# Side-chain changes in a minibinder against a YbaK-like domain

The surface covered by the binder was made up of strands, a short helical stretch and neighbouring loops, with arginines scattered among nonpolar side chains. It belongs to a YbaK/aminoacyl-tRNA synthetase-associated domain-containing protein from Vibrionaceae. All structures and outcomes described here came from computation, and none was checked in the laboratory.

Target sequence: MYADPNWQTPVTAALDSAHIRYQILWQSRATQSIEETAKQRGIDPSQMLKTMVLRDMGGRYAVACVPGDQQVSPPKVRQRLGWRRMTLASAQQVQSTTGYARGTVAPLGLSPDLALVFDEQIWDYETVTISSGDPHAGLWVRVKDLLALCQPLRAEICRNRANQMKE

Starting binder, 79 residues: DYKELFEYLEKNYKDKNPEIYQILKDSLEHLVYYYEFEGDKEFENMSLLDAFFELFDEYKDEIDEDEMEEVKEEIREDL

The two are predicted to dock like this:
């Protein structure tokens, strides 16, 4: 049923074209919770990459990937890029710049005009999941393969978590 | 609730200090994204206002520190 032989997204097309192996992690419901999605997929939330679209005050867009249990810091992203003050892009801006709905963005199938930054912790993982563009499926890939295809900028871009500081 | 906070920010800062207003608004929109899309427990033991200020504080190197503290005090006193 969820194994439609014709199922394809721009993300899987990019991986297929690059001859990169991946596993499809199906889930029965689209969810918005990182914890619930990780539970349904049987993986650690930290290995679920979140792909966030940011905009600077000059109207430039960047894409940032961070571990699923952490938050992006727009100021750290802007510092790495040397850009103006940054914030999260709106849902409409995400759709218009990437073609993905907010919450389903992947670091693949993007315009080469978008800057792409991965948090440095991602280099410490062997495998991660990324969105497929379909809220019912994540894609499990090797970090080495993802990095080779994406060629992202590397920087520390996660914010210091309040709970971690207050423990 | 965050609707009340959005209305407060617009009323009190949009015309008075547009640069600070935009940073405040961006921080609150980031917080709403968090509650709606991530379910992150980082803020579960905080008031809405304290969580909002945690995100606002990410901009501490981009605005005057004394002005930031003054704004936080004004918001706490009024809400």
């Amino acid at each position: 049923m969820y194994a439609d032989p014709n199922w394809q997204t721009p993300v899987t097309a990019a991986l297929d074209s690059a001859h990169i192996r991946y596993q499809i992690l199906w889930q029965s419901r689209a969810t918005q919770s990182i914890e619930e999605t990780a539970k349904q997929r049987g993986i650690d939330p930290s290995q679920m990459l979140k792909t966030m679209v940011l905009r600077d005050m000059g109207g430039r867009y960047a894409v940032a990937c961070v571990p699923g249990d952490q938050q992006v810091s727009p100021p750290k992203v802007r510092q790495r890029l040397g850009w103006r003050r940054m914030t999260l892009a709106s849902a409409q801006q995400v759709q218009s710049t990437t073609g993905y709905a907010r919450g389903t963005v992947a670091p693949l199938g993007l315009s080469p005009d978008l800057a792409l930054v991965f948090d440095e912790q991602i280099w410490d993982y062997e495998t991660v999941t990324i969105s497929s563009g379909d809220p019912h499926a994540g894609l499990w890939v090797r970090v080495k393969d993802l990095l080779a295809l994406c060629q992202p900028l590397r920087a520390e871009i996660c914010r210091n978590r309040a709970n971690q500081m207050k423990e | 609730d965050y609707k009340e906070l959005f209305e407060y920010l617009e009323k009190n800062y949009k015309d008075k200090n547009p640069e600070i207003y935009q940073i405040l608004k961006d921080s609150l929109e980031h917080l709403v994204y968090y509650y709606e899309f991530e379910g992150d427990k980082e803020f579960e033991n905080m008031s809405l206002l304290d969580a909002f200020f945690e995100l606002f504080d990410e901009y501490k190197d981009e605005i005057d520190e004394d002005e930031m503290e003054e704004v936080k005090e004004e918001i706490r006193e009024d809400l």

The binder met this surface with its second and third helices and the loop between them. Each mutant was built from, and compared with, the best design at that point, called the parent. All changes were in the binder.

## Mutant 1: E38F

E38F was predicted to be harmful. At the end of helix 2, the glutamate had only grazed target S33 and I34, whereas the phenylalanine lay against target I34 and D69. Elsewhere, target R85 switched its salt bridge from binder D26 to E19, and binder E62 reached target P75. Placing a nonpolar ring beside an acid may have offered little, but the contacts did not clearly explain the loss.

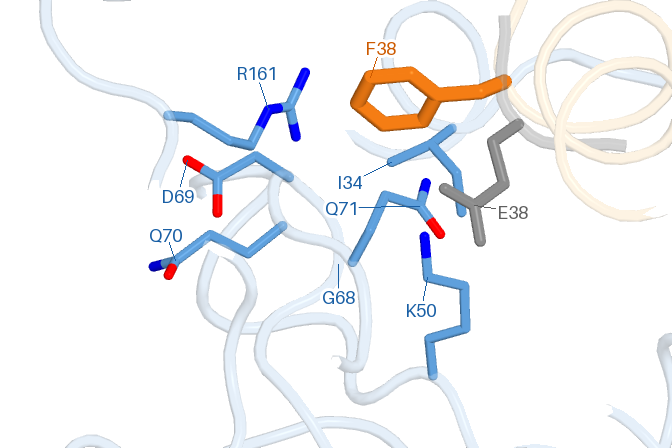
E38F near target I34, K50 and D69, with the old side chain in gray, the new one in orange and target residues in blue. These views use one predicted model apiece and draw its polar contacts as dashes; the text follows the consensus of the predictions, so the two can differ.

## Mutant 2: E38F and E58D

Together, E38F and E58D were also predicted to be harmful. The binder moved, and its F38 now rested against target K50. In helix 3, the shorter D58 kept the contact with target P75 and the salt bridge to R159 but lost the hydrogen bond to S73. Binder Y34 gained contacts with target M52 and the V72 backbone, while binder E42 let go of target R159 and R161. Target R85 again exchanged partners. With so much rearranged, neither change could be blamed alone.

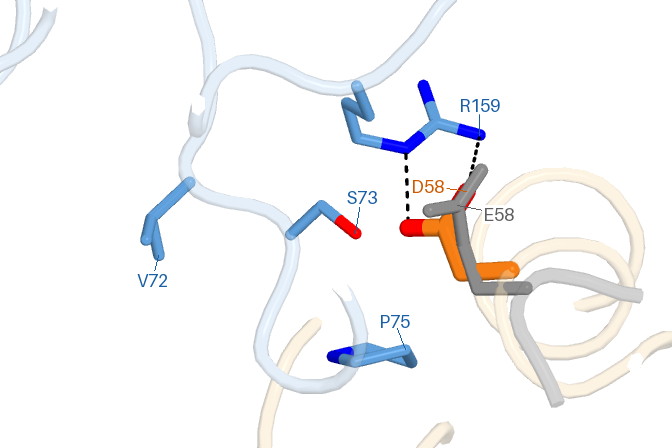
E58D beside target S73, P75 and R159.

## Mutant 3: E38D

The prediction for E38D was harmless, with no clear gain. Unlike the loosely engaged glutamate, the aspartate formed a salt bridge with target K50, and binder D40 formed one with target R161. Charge pairs near solvent often give back little more than it costs to strip water from them, which may be why the parent was not displaced.

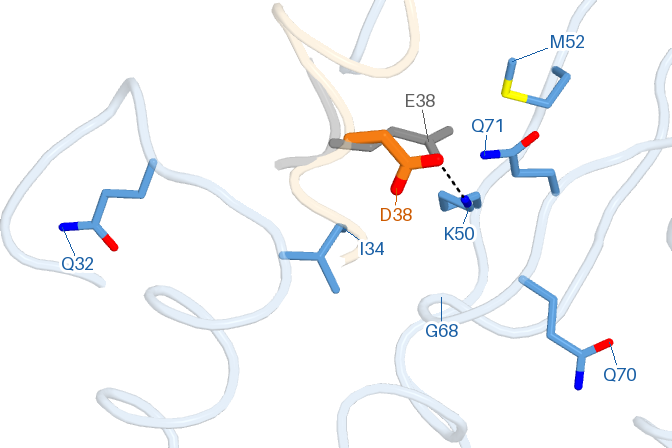
E38D near target I34, K50 and M52.

## Mutant 4: M46A

Trimming the connecting loop with M46A was predicted to be harmful. The methionine had merely brushed target A162, and the alanine made no lasting contact. So small a difference hardly explained the result, although the methionine may have helped support the loop itself.

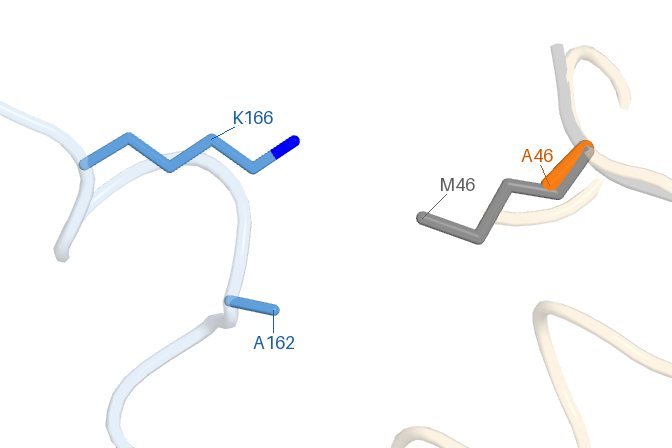
M46A near target A162 and K166.

## Mutant 5: E62N

E62N was predicted to be very harmful. In the parent, this helix 3 glutamate formed a salt bridge with target R78. Asparagine is shorter and uncharged, and the mutant could not be placed reliably on the target. That left no contacts to compare, but it suggested that the charge pair helped anchor the helix.

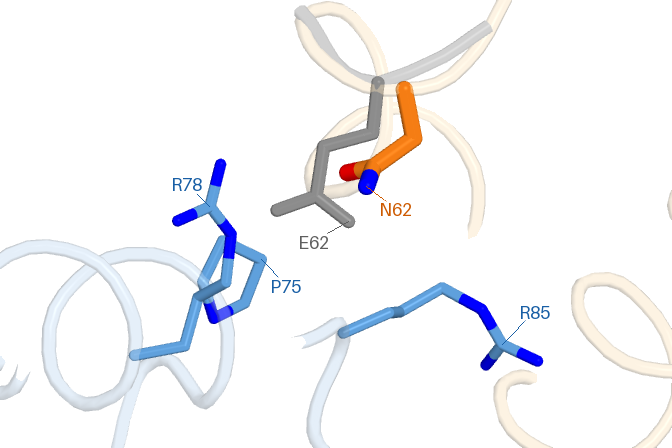
E62N laid onto the parent's pose, near target P75, R78 and R85.

## Mutant 6: Y34D

Y34D, too, was predicted to be severely harmful. The tyrosine in helix 2 had lain against target Q71, and with aspartate there no trustworthy binding arrangement emerged. A small acid probably could not replace the ring's broad surface, even on a face rich in positive charge.

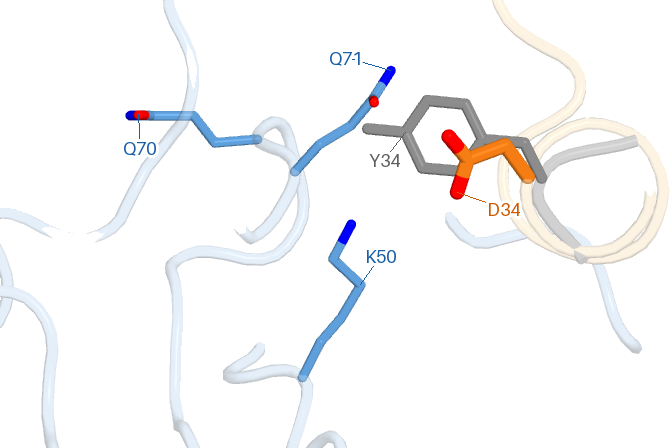
Y34D superimposed on the parent's pose, near target K50, Q70 and Q71.

## Mutant 7: L55I and E58D

The helix 3 pair L55I and E58D was predicted to be harmful. Leucine had nestled against target R159, but isoleucine, which branches closer to the backbone, scarcely reached it. Binder D58 retained the salt bridge to that arginine while losing target S73 and P75. The looser fit plausibly explained the outcome, though the share of each change was unknown.

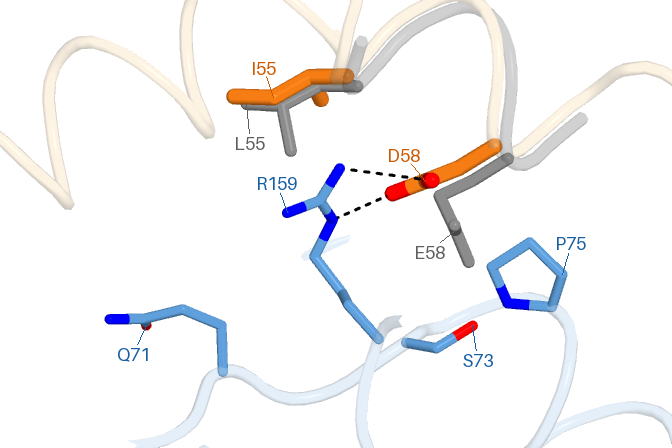
L55I and E58D near target S73, P75 and R159.

## Mutant 8: E58Y

A strongly harmful effect was predicted for E58Y. The glutamate had bonded to target S73, touched P75 and paired with R159, whereas the tyrosine mutant found no dependable placement. A bulky neutral ring probably suited this spot poorly, since it removed the charge that both glutamate and aspartate offered to the arginine.

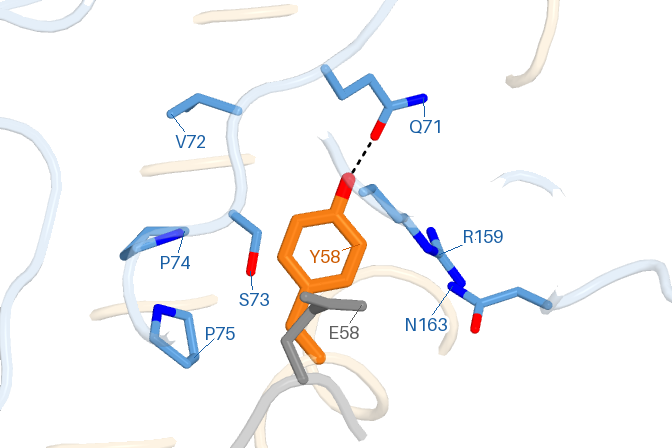
E58Y with target S73, P74, P75 and R159.

## Mutant 9: E38A

E38A was predicted to be harmful. The glutamate's faint contacts with target S33 and I34 disappeared, and the alanine made no persistent ones, although binder Y34 gained a hydrogen bond to the backbone of target V72. The contacts gave no clear reason for the decline, and the starting design remained the parent.

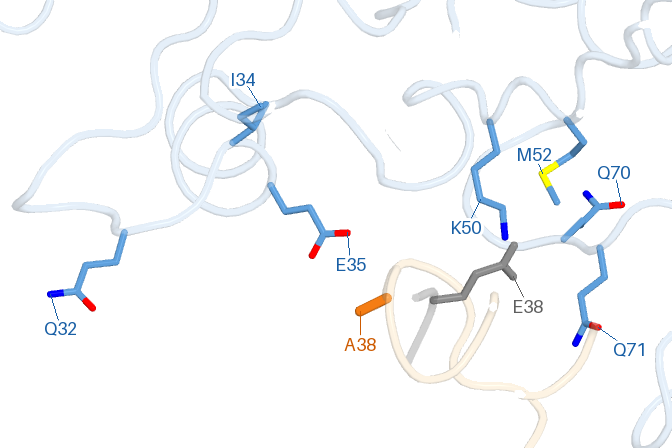
E38A near target I34, K50 and M52.

## Mutant 10: H30I and E58D

Combining H30I with E58D was predicted to be helpful. In helix 2, the histidine had touched target P74 and L88, and the isoleucine kept only L88. Binder D58 again held target R159 without S73 or P75. The binder settled differently, its E42 gaining a salt bridge to target R161 and its E54 losing touch with target A162.

A nonpolar side chain may have suited the leucine's surroundings better than histidine did. Neither change was tried alone, however, so the credit belonged to the pair. Both were carried forward in the new parent.

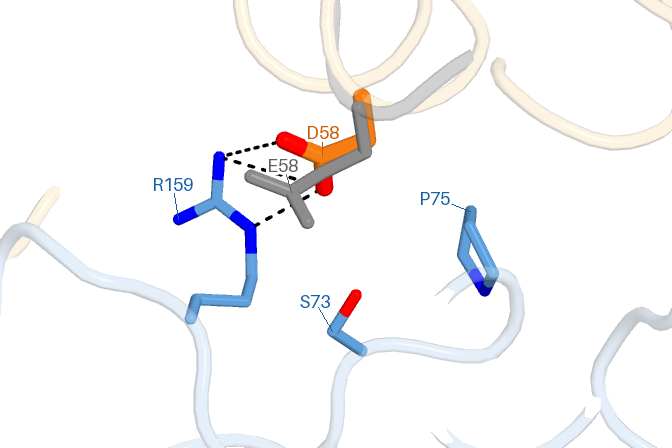
E58D in this double mutant, beside target S73, P75 and R159.

## Mutant 11: D61E

D61E was predicted to be harmless, leaving matters about level. Either acid at this helix 3 position only skimmed target Q79, so the extra length found little to do. Binder E54 regained target A162, while binder E42 lost its salt bridge to target R161. The change was not kept.

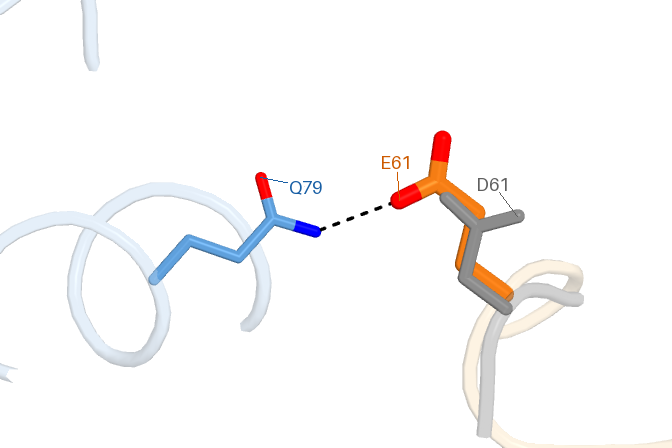
D61E beside target Q79.

## Mutant 12: L55D

For L55D, the predicted effect was very harmful. The aspartate stayed against target R159 and even formed a salt bridge with it, but the binder was repositioned, and its E42 and D58 lost their own bridges to that arginine. Binder D40 also left target Q71. New contacts with target P74, P75 and Q79 did not compensate. The added acid seemed to compete with its neighbours while giving up the leucine's nonpolar support.

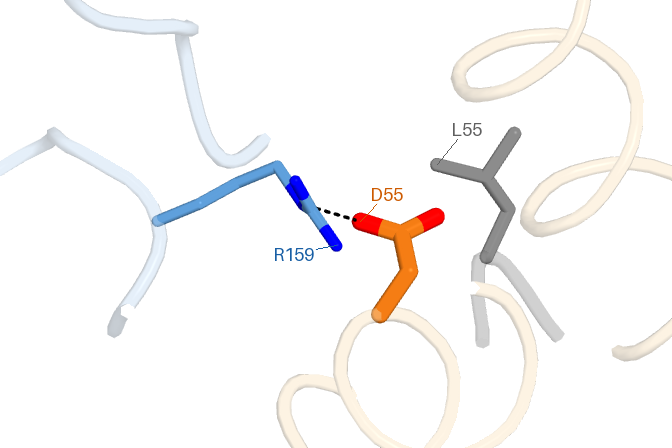
L55D beside target R159.

## Mutant 13: E42Q

Neutralising a loop acid with E42Q was predicted to be harmless, though no improvement. Salt bridges to target R159 and R161 gave way to hydrogen bonds with Q71 and R161. Binder E54 paired with target R159, binder D58 reached target P75, and binder F43 replaced D40 against target Q71. These substitutes apparently covered for the missing charge. The parent stayed unchanged.

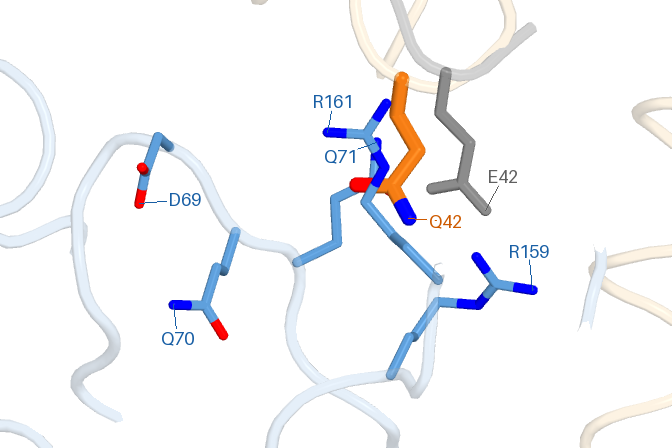
E42Q among target Q71, R159 and R161.

## Mutant 14: D26M

D26M was predicted to be helpful. In helix 2, the aspartate had paired with target R85 and touched T87. The methionine lay along both and extended to target M57. Binder E19 took over the salt bridge to R85, while binder Q22 hydrogen-bonded to that arginine and touched target M57.

A flexible nonpolar side chain probably suited the arginine's hydrocarbon stem, leaving its charged tip to polar neighbours. This mutant became the parent.

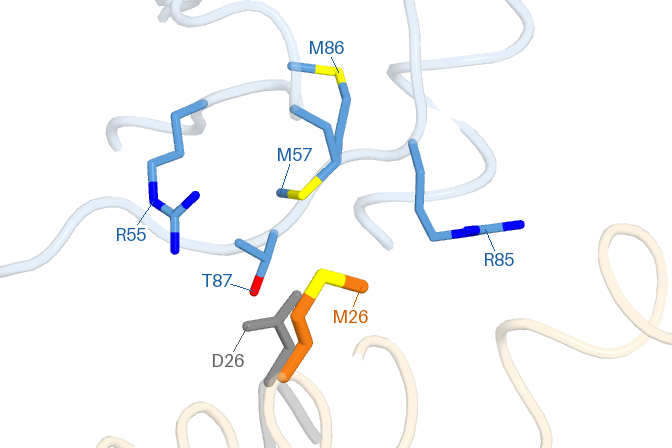
D26M against target M57, R85 and T87.

## Mutant 15: E38L

E38L was predicted to be harmful. In this parent, unlike the starting design, binder E38 formed a salt bridge with target K50. The leucine abandoned the lysine for target M52, and binder Q22 lost touch with target M57. The new nonpolar contact apparently did not make up for leaving K50.

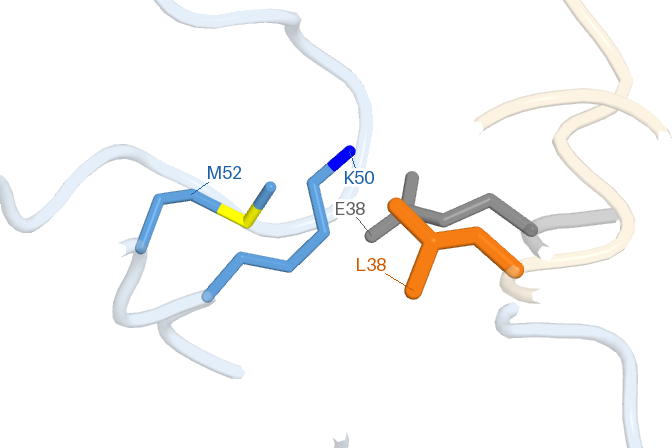
E38L near target K50 and M52.

## Mutant 16: E38F

On this parent, E38F was predicted to be helpful. The phenylalanine gave up the salt bridge but, unlike leucine, stayed against target K50. Binder Y34 gained target M52, and binder F37 reached target R102 and G103. Binder Q22 and M26 lost target M57, and binder I30 lost target L88.

The ring may have helped seat the aromatic end of helix 2. Touching K50 was not sufficient, since F38 had also done so in mutant 2, so the benefit seemed to depend on the changes accumulated since. E38F was kept.

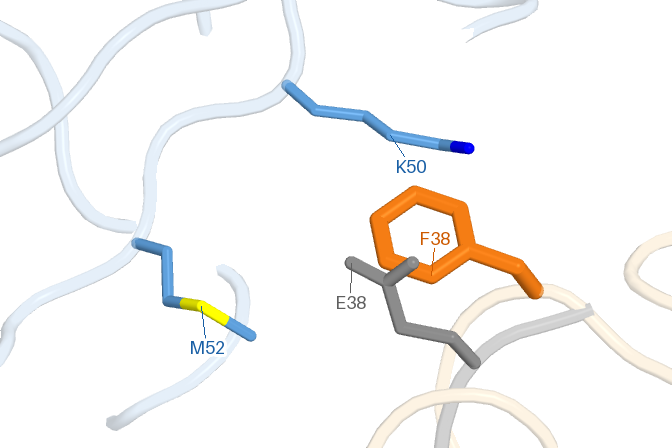
E38F near target K50 and M52.

## The final design

The best design overall carried D26M, H30I, E38F and E58D, and was predicted to be a large improvement on the start, with a confidently modelled interface.

Final sequence: DYKELFEYLEKNYKDKNPEIYQILKMSLEILVYYYEFFGDKEFENMSLLDAFFELFDDYKDEIDEDEMEEVKEEIREDL

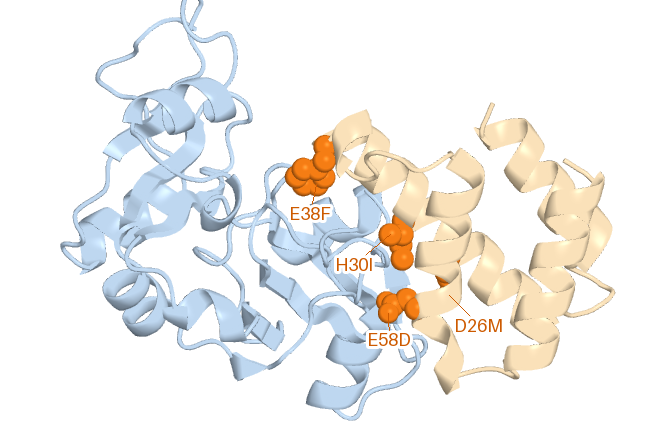
The final complex, with the target in pale blue, the binder in pale orange and the changed side chains as orange spheres.

## What this target wants from a binder

Along helix 2, the predictions favored aromatic and nonpolar side chains. In the final model, binder Y33 covered target M52, L88 and R102, with F37 also against R102. Binder Y34 lay against target M52 and Q71 and bonded to the V72 backbone. Methionine was favored at binder position 26, beside target R85 and T87, with binder E19 and Q22 serving the arginine's tip. Phenylalanine at 38 was favored only in the later background, and isoleucine at 30 only as part of a pair, ending with no direct contact.

Along helix 3, the predictions favored acids facing arginines: binder E62 for target R78 and R85, and glutamate or aspartate at 58, alongside E54, for target R159. Binder L55 supplied nonpolar support for R159, and binder Y59 met target P75 and the M86 backbone. Binder position 42 tolerated glutamine, and 61 either acid.

The predictions disfavored aspartate at binder positions 34 and 55, tyrosine at 58, asparagine at 62, alanine at 38 or 46, and leucine at 38. Despite the target's positive charge, an extra salt bridge was no guarantee of better predicted binding.